Student: The target is a DUF4252 domain-containing protein from Bacteroidales incertae sedis, possibly just one domain of it.

Target sequence: MKRIVAIAALLMMALSAYAQSGKEIYNRYSGKKGVSSVYISPTMFGLMKELPDIHIESGDVNFGPIIKTFDGMYILSVEDSAIAADLEKEIGDMVSQGRFELLMEAVEESEKMRIYIVSKGDTVTDFLMLAHEPESASVISISGNMPMAELQKILSEAAE

Starting minibinder: DRRAFVKLLFSAFRPFEETLRRAQESGGEDGAKEIATAALRFAIFLILVVIAVLSEDDDDDDGKFESLLRIFERLQSSA

Predicted complex (target, then binder):
């Protein structure tokens, strides 16, 4: 009886209205009128290195190792003020649950950009960027397993 | 330096936002390829912003900002 009650409580918590990831946000808004959505799979990231118009190496800097850590990229572009407001609120509710760390908030005139991450030890597992105006919004979500040390190597190499 | 960093973030984002808008209007395979290319460049830049922000060395903010600017310029020029 106690195990059944505990399982039921966990299921009720799992049925919470709050989204738990940028992928969930993407799935909730993809297909709505006034919303354009793009999903880029890990297979597509692998193929992009073979495209002639994509340069993942520049001088001594190689972005290949970072690209290999991406599990997916989810992009929403919203051109509807009501949906943009809903999206901002839903992302605000999601990030308030404590997993997401706000790294940066940038404001320029009527535009606001907020960047969040989720970390597990020395690894970044999620990126979330929300750019919002009164009548539009853009959301970029990246999931992966991105070692912080690898990211720091790239930044250091670019500075030389 | 904070103001310059904010401008860098938006200057990296605006080309991608414009590509999304243009591709939505035109559609087709060329639009999808253009979006994927722009998305990859912006994703790399966004991740490197994370490194710069999470660094504990506040005295080196100008150095971190210059590094991000160089990466952004290299991504732009390799297109």
């Amino acid at each position: 009886m106690k195990r059944i009650v505990a399982i039921a409580a966990l299921l009720m918590m799992a049925l919470s209205a709050y989204a738990q990831s940028g992928k969930e946000i993407y799935n909730r808004y993809s297909g709505k009128k006034g919303v354009s959505s793009v999903y880029i799979s890990p297979t597509m990231f692998g193929l992009m290195k073979e495209l002639p118009d994509i340069h993942i190496e520049s001088g001594d800097v190689n972005f290949g190792p970072i690209i290999k850590t991406f599990d997916g990229m989810y992009i929403l572009s919203v051109e509807d003020s009501a949906i943009a407001a809903d999206l901002e609120k839903e992302i605000g509710d999601m990030v308030s649950q404590g997993r997401f760390e706000l790294l940066m908030e940038a404001v320029e005139e009527s535009e606001k950009m907020r960047i969040y991450i989720v970390s597990k030890g020395d690894t970044v597992t999620d990126f979330l960027m929300l750019a919002h105006e009164p009548e539009s919004a853009s959301v970029i979500s990246i999931s992966g397993n991105m070692p912080m040390a690898e990211l720091q190597k790239i930044l250091s190499e670019a500075a030389e | 330096d904070r103001r310059a960093f904010v401008k860098l973030l938006f200057s990296a984002f605006r080309p991608f936002e414009e590509t999304l808008r243009r591709a939505q209007e035109s559609g087709g395979e060329d639009g999808a390829k253009e979006i994927a290319t722009a998305a990859l460049r912006f994703a790399i830049f966004l991740i490197l912003v994370v490194i710069a922000v999470l660094s504990e060395d506040d005295d080196d903010d100008d150095g971190k900002f210059e590094s991000l600017l160089r990466i952004f310029e290299r991504l732009q020029s390799s297109a």

Tutor: The structures and binding effects here are a model's predictions, presumably reasonable but not measured.

Student: What does A39F do to the starting binder?

Tutor: It is predicted to destabilize the complex. A39, in the binder's second helix, rests against target M73, and with phenylalanine there the binder has no reliable placement. The ring probably needs more room than this spot offers.

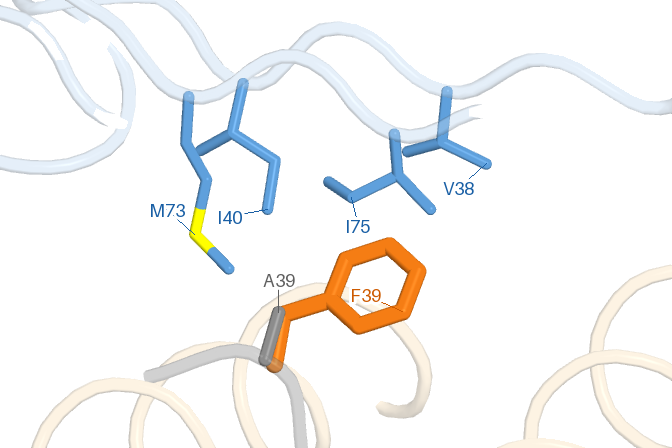
A39F beside target V38, I40, M73 and I75, with the old side chain gray, the new one orange and target residues blue. Throughout, dashed lines are the polar contacts of just the one model drawn; the text counts only contacts that most of the models share.

Student: How about F5V+I47M+I71N?

Tutor: Predicted affinity is about the same, so the starting design remains the template, the best so far on which each candidate is built. In the first helix, V5 only grazes target M104, which F5 lay against. M47 keeps the isoleucine's hydrophobic partners and adds target I142. In the third helix, N71 trades packing on target L155 and A158 for contact with I56 and a hydrogen bond to the A158 backbone. Gains and losses may cancel.

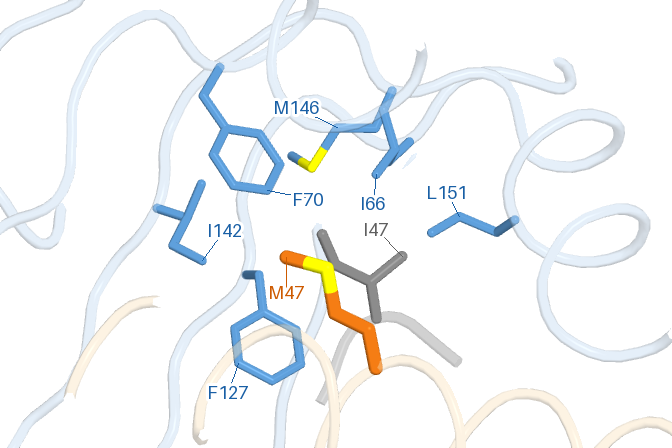
I47M among target I66, F70, F127, I142, M146 and L151.

Student: And L40E+A43R+V50Q?

Tutor: Predicted affinity is far lower, and the binding arrangement becomes uncertain. All three sit in the second helix, where L40 meets target F45, M48 and I67, A43 meets F70 and M73, and V50 meets L103, I117 and F127. Burying charged or polar groups against such greasy residues is probably costly, though no single replacement can be blamed.

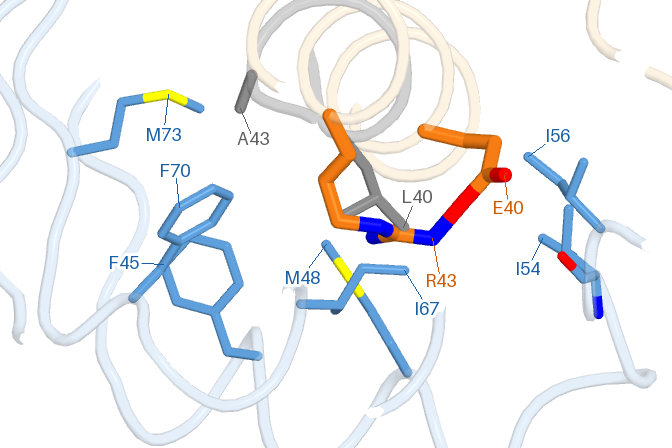
L40E and A43R near target F45, M48, I54, I56, I67, F70 and M73.

Student: What happens with A52V?

Tutor: The complex is predicted to be about as stable as before. Either side chain just brushes target L155 from the second helix, so the extra bulk finds little to grip. The template stays.

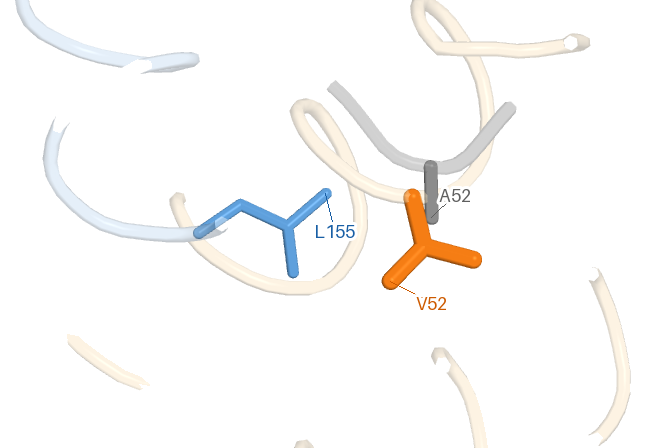
A52V beside target L155.

Student: E17G, in the first helix?

Tutor: That lowers predicted affinity and leaves the binder's placement in doubt. E17 lies near target E111 and E133, so removing its negative charge might have relieved repulsion. The old contacts don't explain the loss, but glycine's flexibility may weaken the helix.

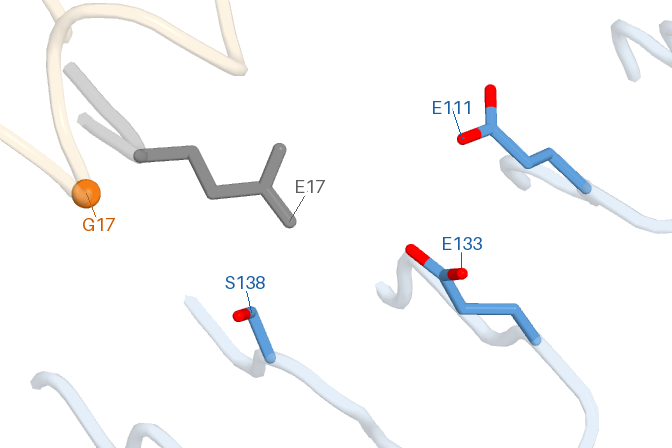
E17G near target E111, E133 and S138.

Student: What does I51T do?

Tutor: Predicted affinity hardly moves, and it isn't kept. Threonine touches target L151, Q152 and L155 from the second helix, just as isoleucine does. Its similar branched shape may be enough, despite the hydroxyl.

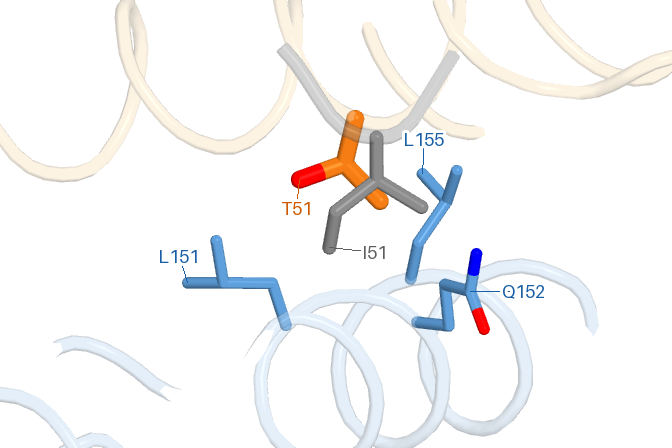
I51T against target L151, Q152 and L155.

Student: And L9M?

Tutor: It is predicted to leave stability essentially unchanged. Methionine keeps this first-helix contact with target M104 and also reaches M113. Either hydrophobic side chain seems to serve, so the template retains leucine.

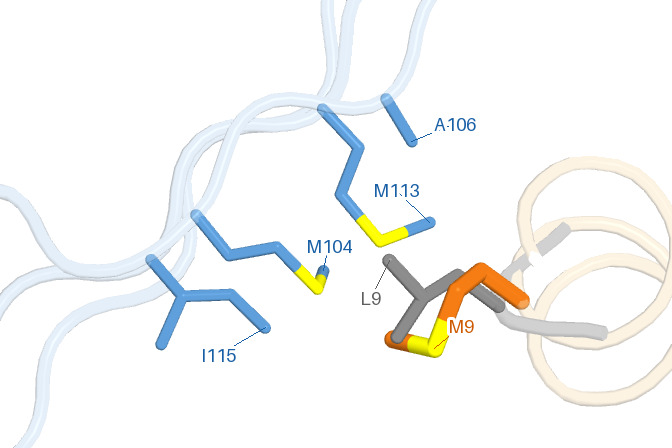
L9M near target M104, A106, M113 and I115.

Student: What about A79Q?

Tutor: There is no real shift in predicted affinity, and the template stands. This is the binder's terminal residue, and neither alanine nor glutamine holds a lasting contact with the target.

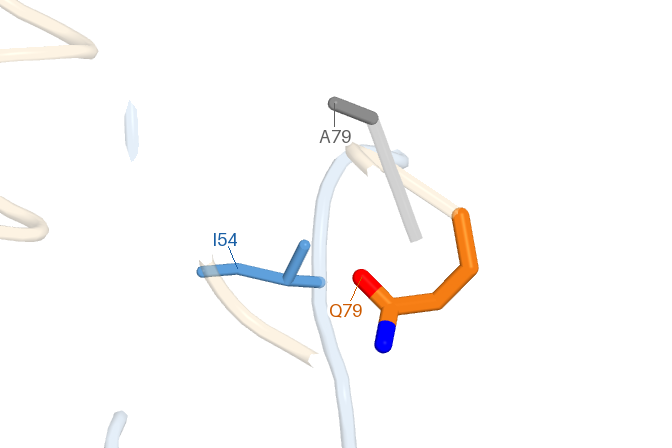
A79Q near target I54, with the old binder laid onto the new pose.

Student: How does I35V+A39Q+L48K fare?

Tutor: It is predicted to destabilize the complex severely, with no dependable binding geometry. In the template's second helix, I35 contacts target V38, A39 contacts M73, and L48 contacts I154 and L155. Glutamine may crowd position 39, as phenylalanine seems to, and lysine puts a charge against hydrophobic partners. Their shares can't be separated from that of the shorter V35.

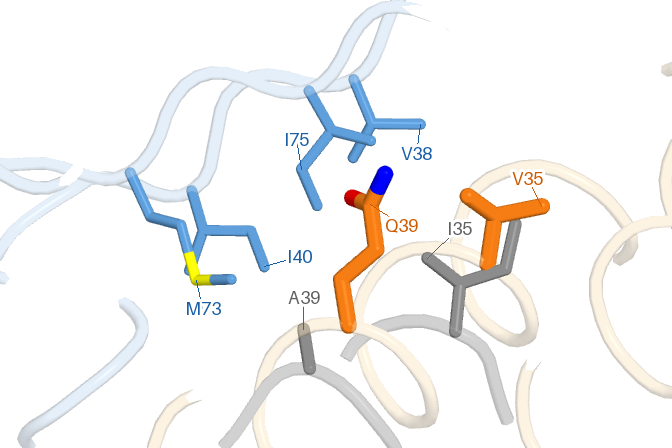
A39Q and I35V near target V38, I40, M73 and I75, with the variant laid onto the earlier design's pose.

Student: And F16H?

Tutor: Predicted affinity falls, and it is unclear where the binder sits. From the first helix, F16 lies on target strand residues I75 and I140. Histidine is also a ring, but smaller and more polar, so it probably covers those isoleucines poorly.

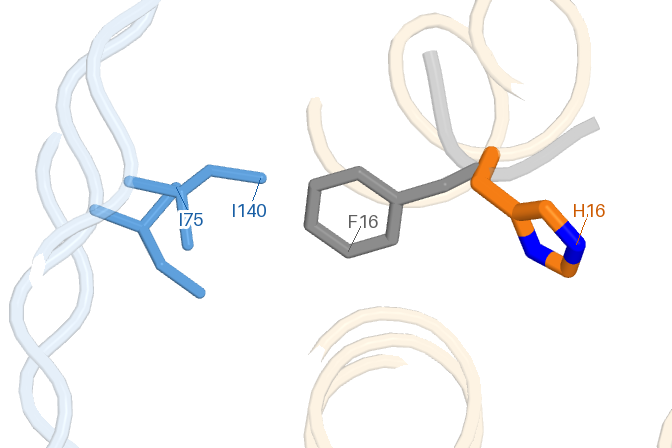
F16H beside target I75 and I140.

Student: What comes of V50I?

Tutor: Predicted affinity stays level, so valine remains. Isoleucine still meets target L103 and F127, though no longer I117. The site appears to accept a slightly larger hydrophobic group without rewarding it.

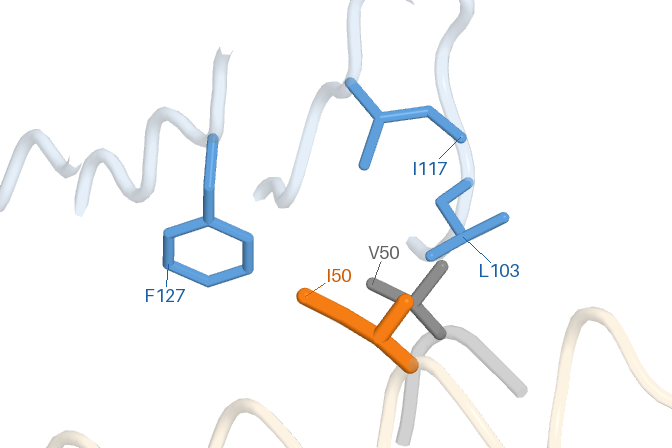
V50I near target L103, I117 and F127.

Student: What about I71A?

Tutor: It is predicted to stabilize the complex and becomes the template. I71 presses on target L155 and A158, whereas alanine only skims F63 and A158. Elsewhere, binder L48 gains target I66, V49 gains M104, and R21 forms a salt bridge with E79, while F42 loses M129. Perhaps the smaller side chain lets the helices settle differently; the local contacts alone don't account for the gain.

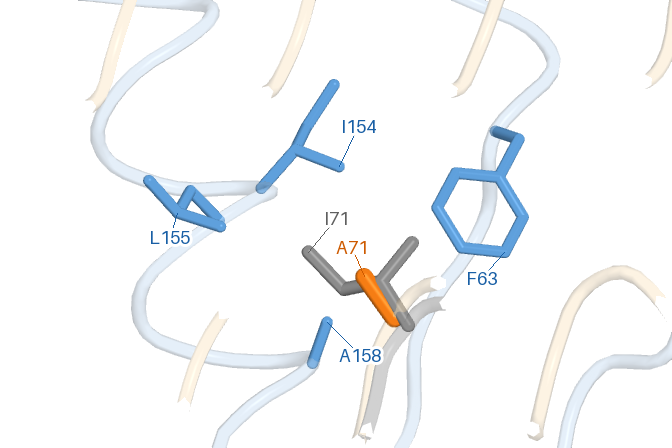
I71A near target F63, I154, L155 and A158.

Student: On that template, what does R21K+F45I+L54R do?

Tutor: Predicted affinity is lower. K21, in the first helix, loses the arginine's salt bridge to target E79. Binder position 45 has no regular target contact before or after, though it could matter to the fold. R54, in the second helix, keeps the leucine's packing on target L103, I117 and M148 and adds a salt bridge to E101. This candidate alone can't show which replacement costs.

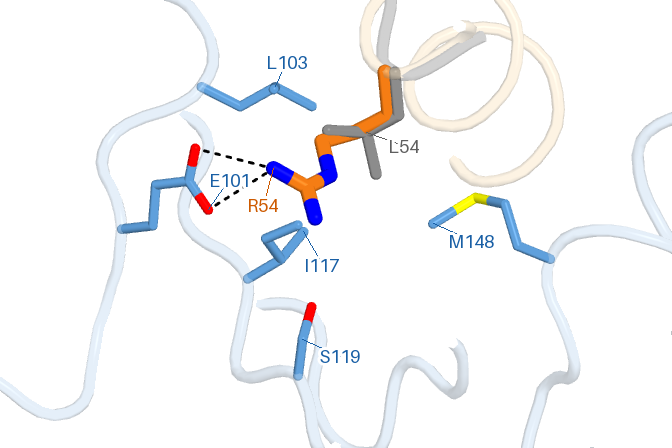
L54R among target E101, L103, I117, S119 and M148.

Student: And K7R+A36L+R74K?

Tutor: Together they are predicted to destabilize the complex. In the first helix, R7 loses the lysine's faint contact with target E108. L36, in the second, extends from target M48 to I40 and M44. K74, in the third, gives up target V61 and F63 but still hydrogen-bonds to the backbone of A158 and E160, now E157 too. Binder F16 also loses target I75. The lost packing may outweigh the gains.

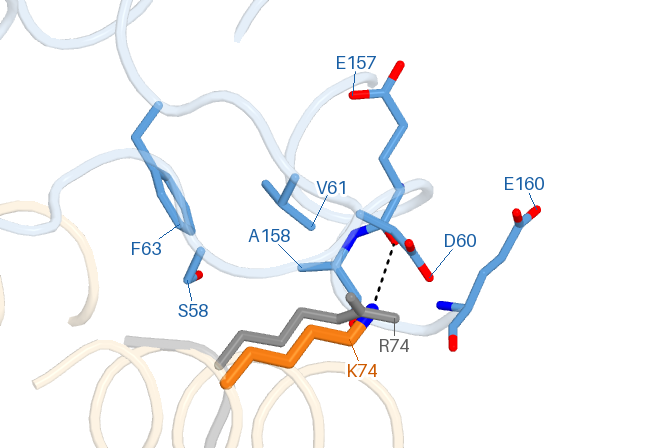
R74K near target S58, D60, V61, F63, E157, A158 and E160.

Student: How does T37R turn out?

Tutor: The candidate has lower predicted affinity. T37, in the second helix, scarcely reaches target M48 and D53. Arginine makes a salt bridge with D53, hydrogen-bonds to its backbone and leans on I54 in the same loop. These look favorable and leave the drop unexplained, so added contacts are no guarantee.

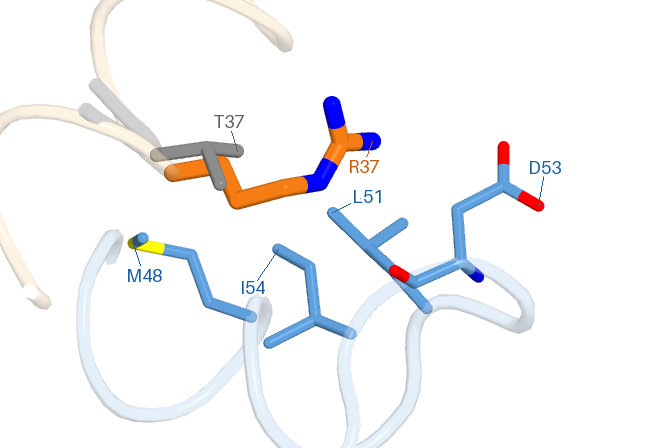
T37R near target M48, L51, D53 and I54.

Student: What about L54R by itself?

Tutor: Predicted affinity is higher, and this is the new template, with I71A retained. Arginine lets go of target L103, keeps I117 and M148, and hydrogen-bonds to S119 and the G121 backbone. Its long stem can apparently stand in for leucine while its tip reaches polar partners. That suggests the earlier loss came from R21K, F45I or the combination.

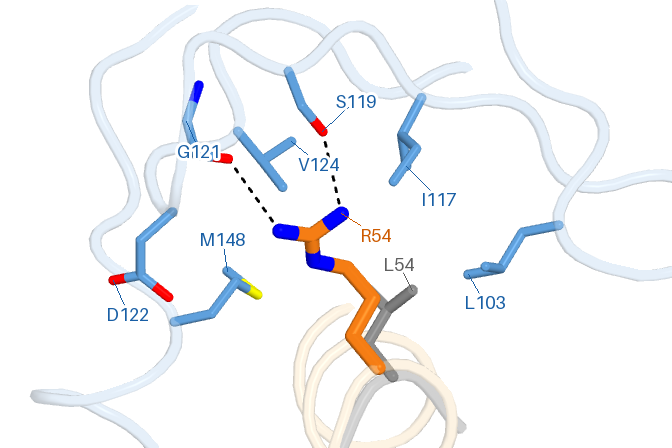
L54R among target L103, I117, S119, G121, D122, V124 and M148.

Student: And V53F?

Tutor: It is predicted to destabilize the complex. Valine sits on target L103 from the second helix, while phenylalanine moves over to M104. The ring may be too bulky to take the valine's place.

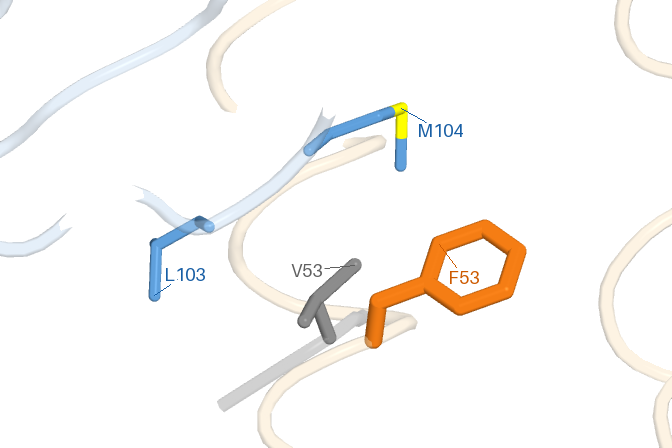
V53F beside target L103 and M104.

Student: What does A36L+A39S+R74K do?

Tutor: Predicted affinity rises, and all three are kept. L36 adds target M44 and I54 to the I40 and M48 that alanine touches in this template. S39 stays small and shifts from target I75 to M73. K74 loses the salt bridge to target D60 and packing on V61 and F63, but holds A158 and gains backbone hydrogen bonds with S58 and E160. Binder E17 also gains a hydrogen bond to target S138, while R54 loses its bond to G121. A36L and R74K fare worse alongside K7R on the earlier template, so context seems to matter and none earns the credit alone.

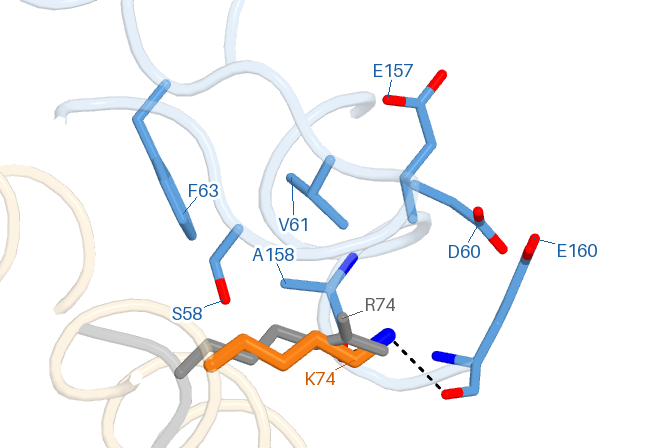
R74K near target S58, D60, V61, F63, E157, A158 and E160.

Student: Which design is best overall?

Tutor: That one, carrying A36L+A39S+L54R+I71A+R74K. Its predicted affinity is far higher than the starting binder's, and its interface is modelled with confidence.

Final sequence: DRRAFVKLLFSAFRPFEETLRRAQESGGEDGAKEILTASLRFAIFLILVVIAVRSEDDDDDDGKFESLLRAFEKLQSSA

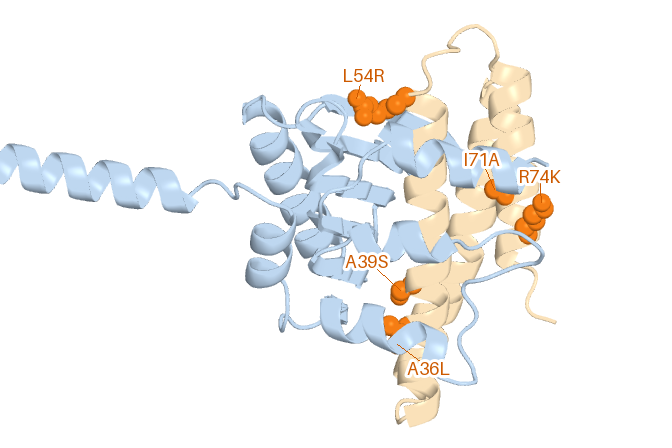
The whole final complex, with the target pale blue, the binder pale orange and side chains that differ from the start as orange spheres.

Student: So what does this target want from a binder?

Tutor: The predictions favor broad hydrophobic coverage. In the binder's first helix, F10, F13 and F16 lie on the target's strands, including M113, M129 and I140. In the second, L36, L40, F42, A43, I44, L46, I47, L48, V50 and I51 cover nonpolar residues such as target M48, F63, I67, F70, F127 and L155. Conservative swaps at binder positions 9, 50 and 51 make little difference.

They also favor small side chains at binder positions 39 and 71, valine over phenylalanine at 53, and arginine at 54, where a long side chain can both pack and reach polar groups. In the final model, salt bridges join binder R14 to target E108 and E111, and R21 to E79, while K74 holds the backbone at the target's end.

They argue against bulk at binder position 39, histidine at 16, glycine at 17, arginine at 37 and, on the evidence of combined replacements, charges in the hydrophobic face of the second helix.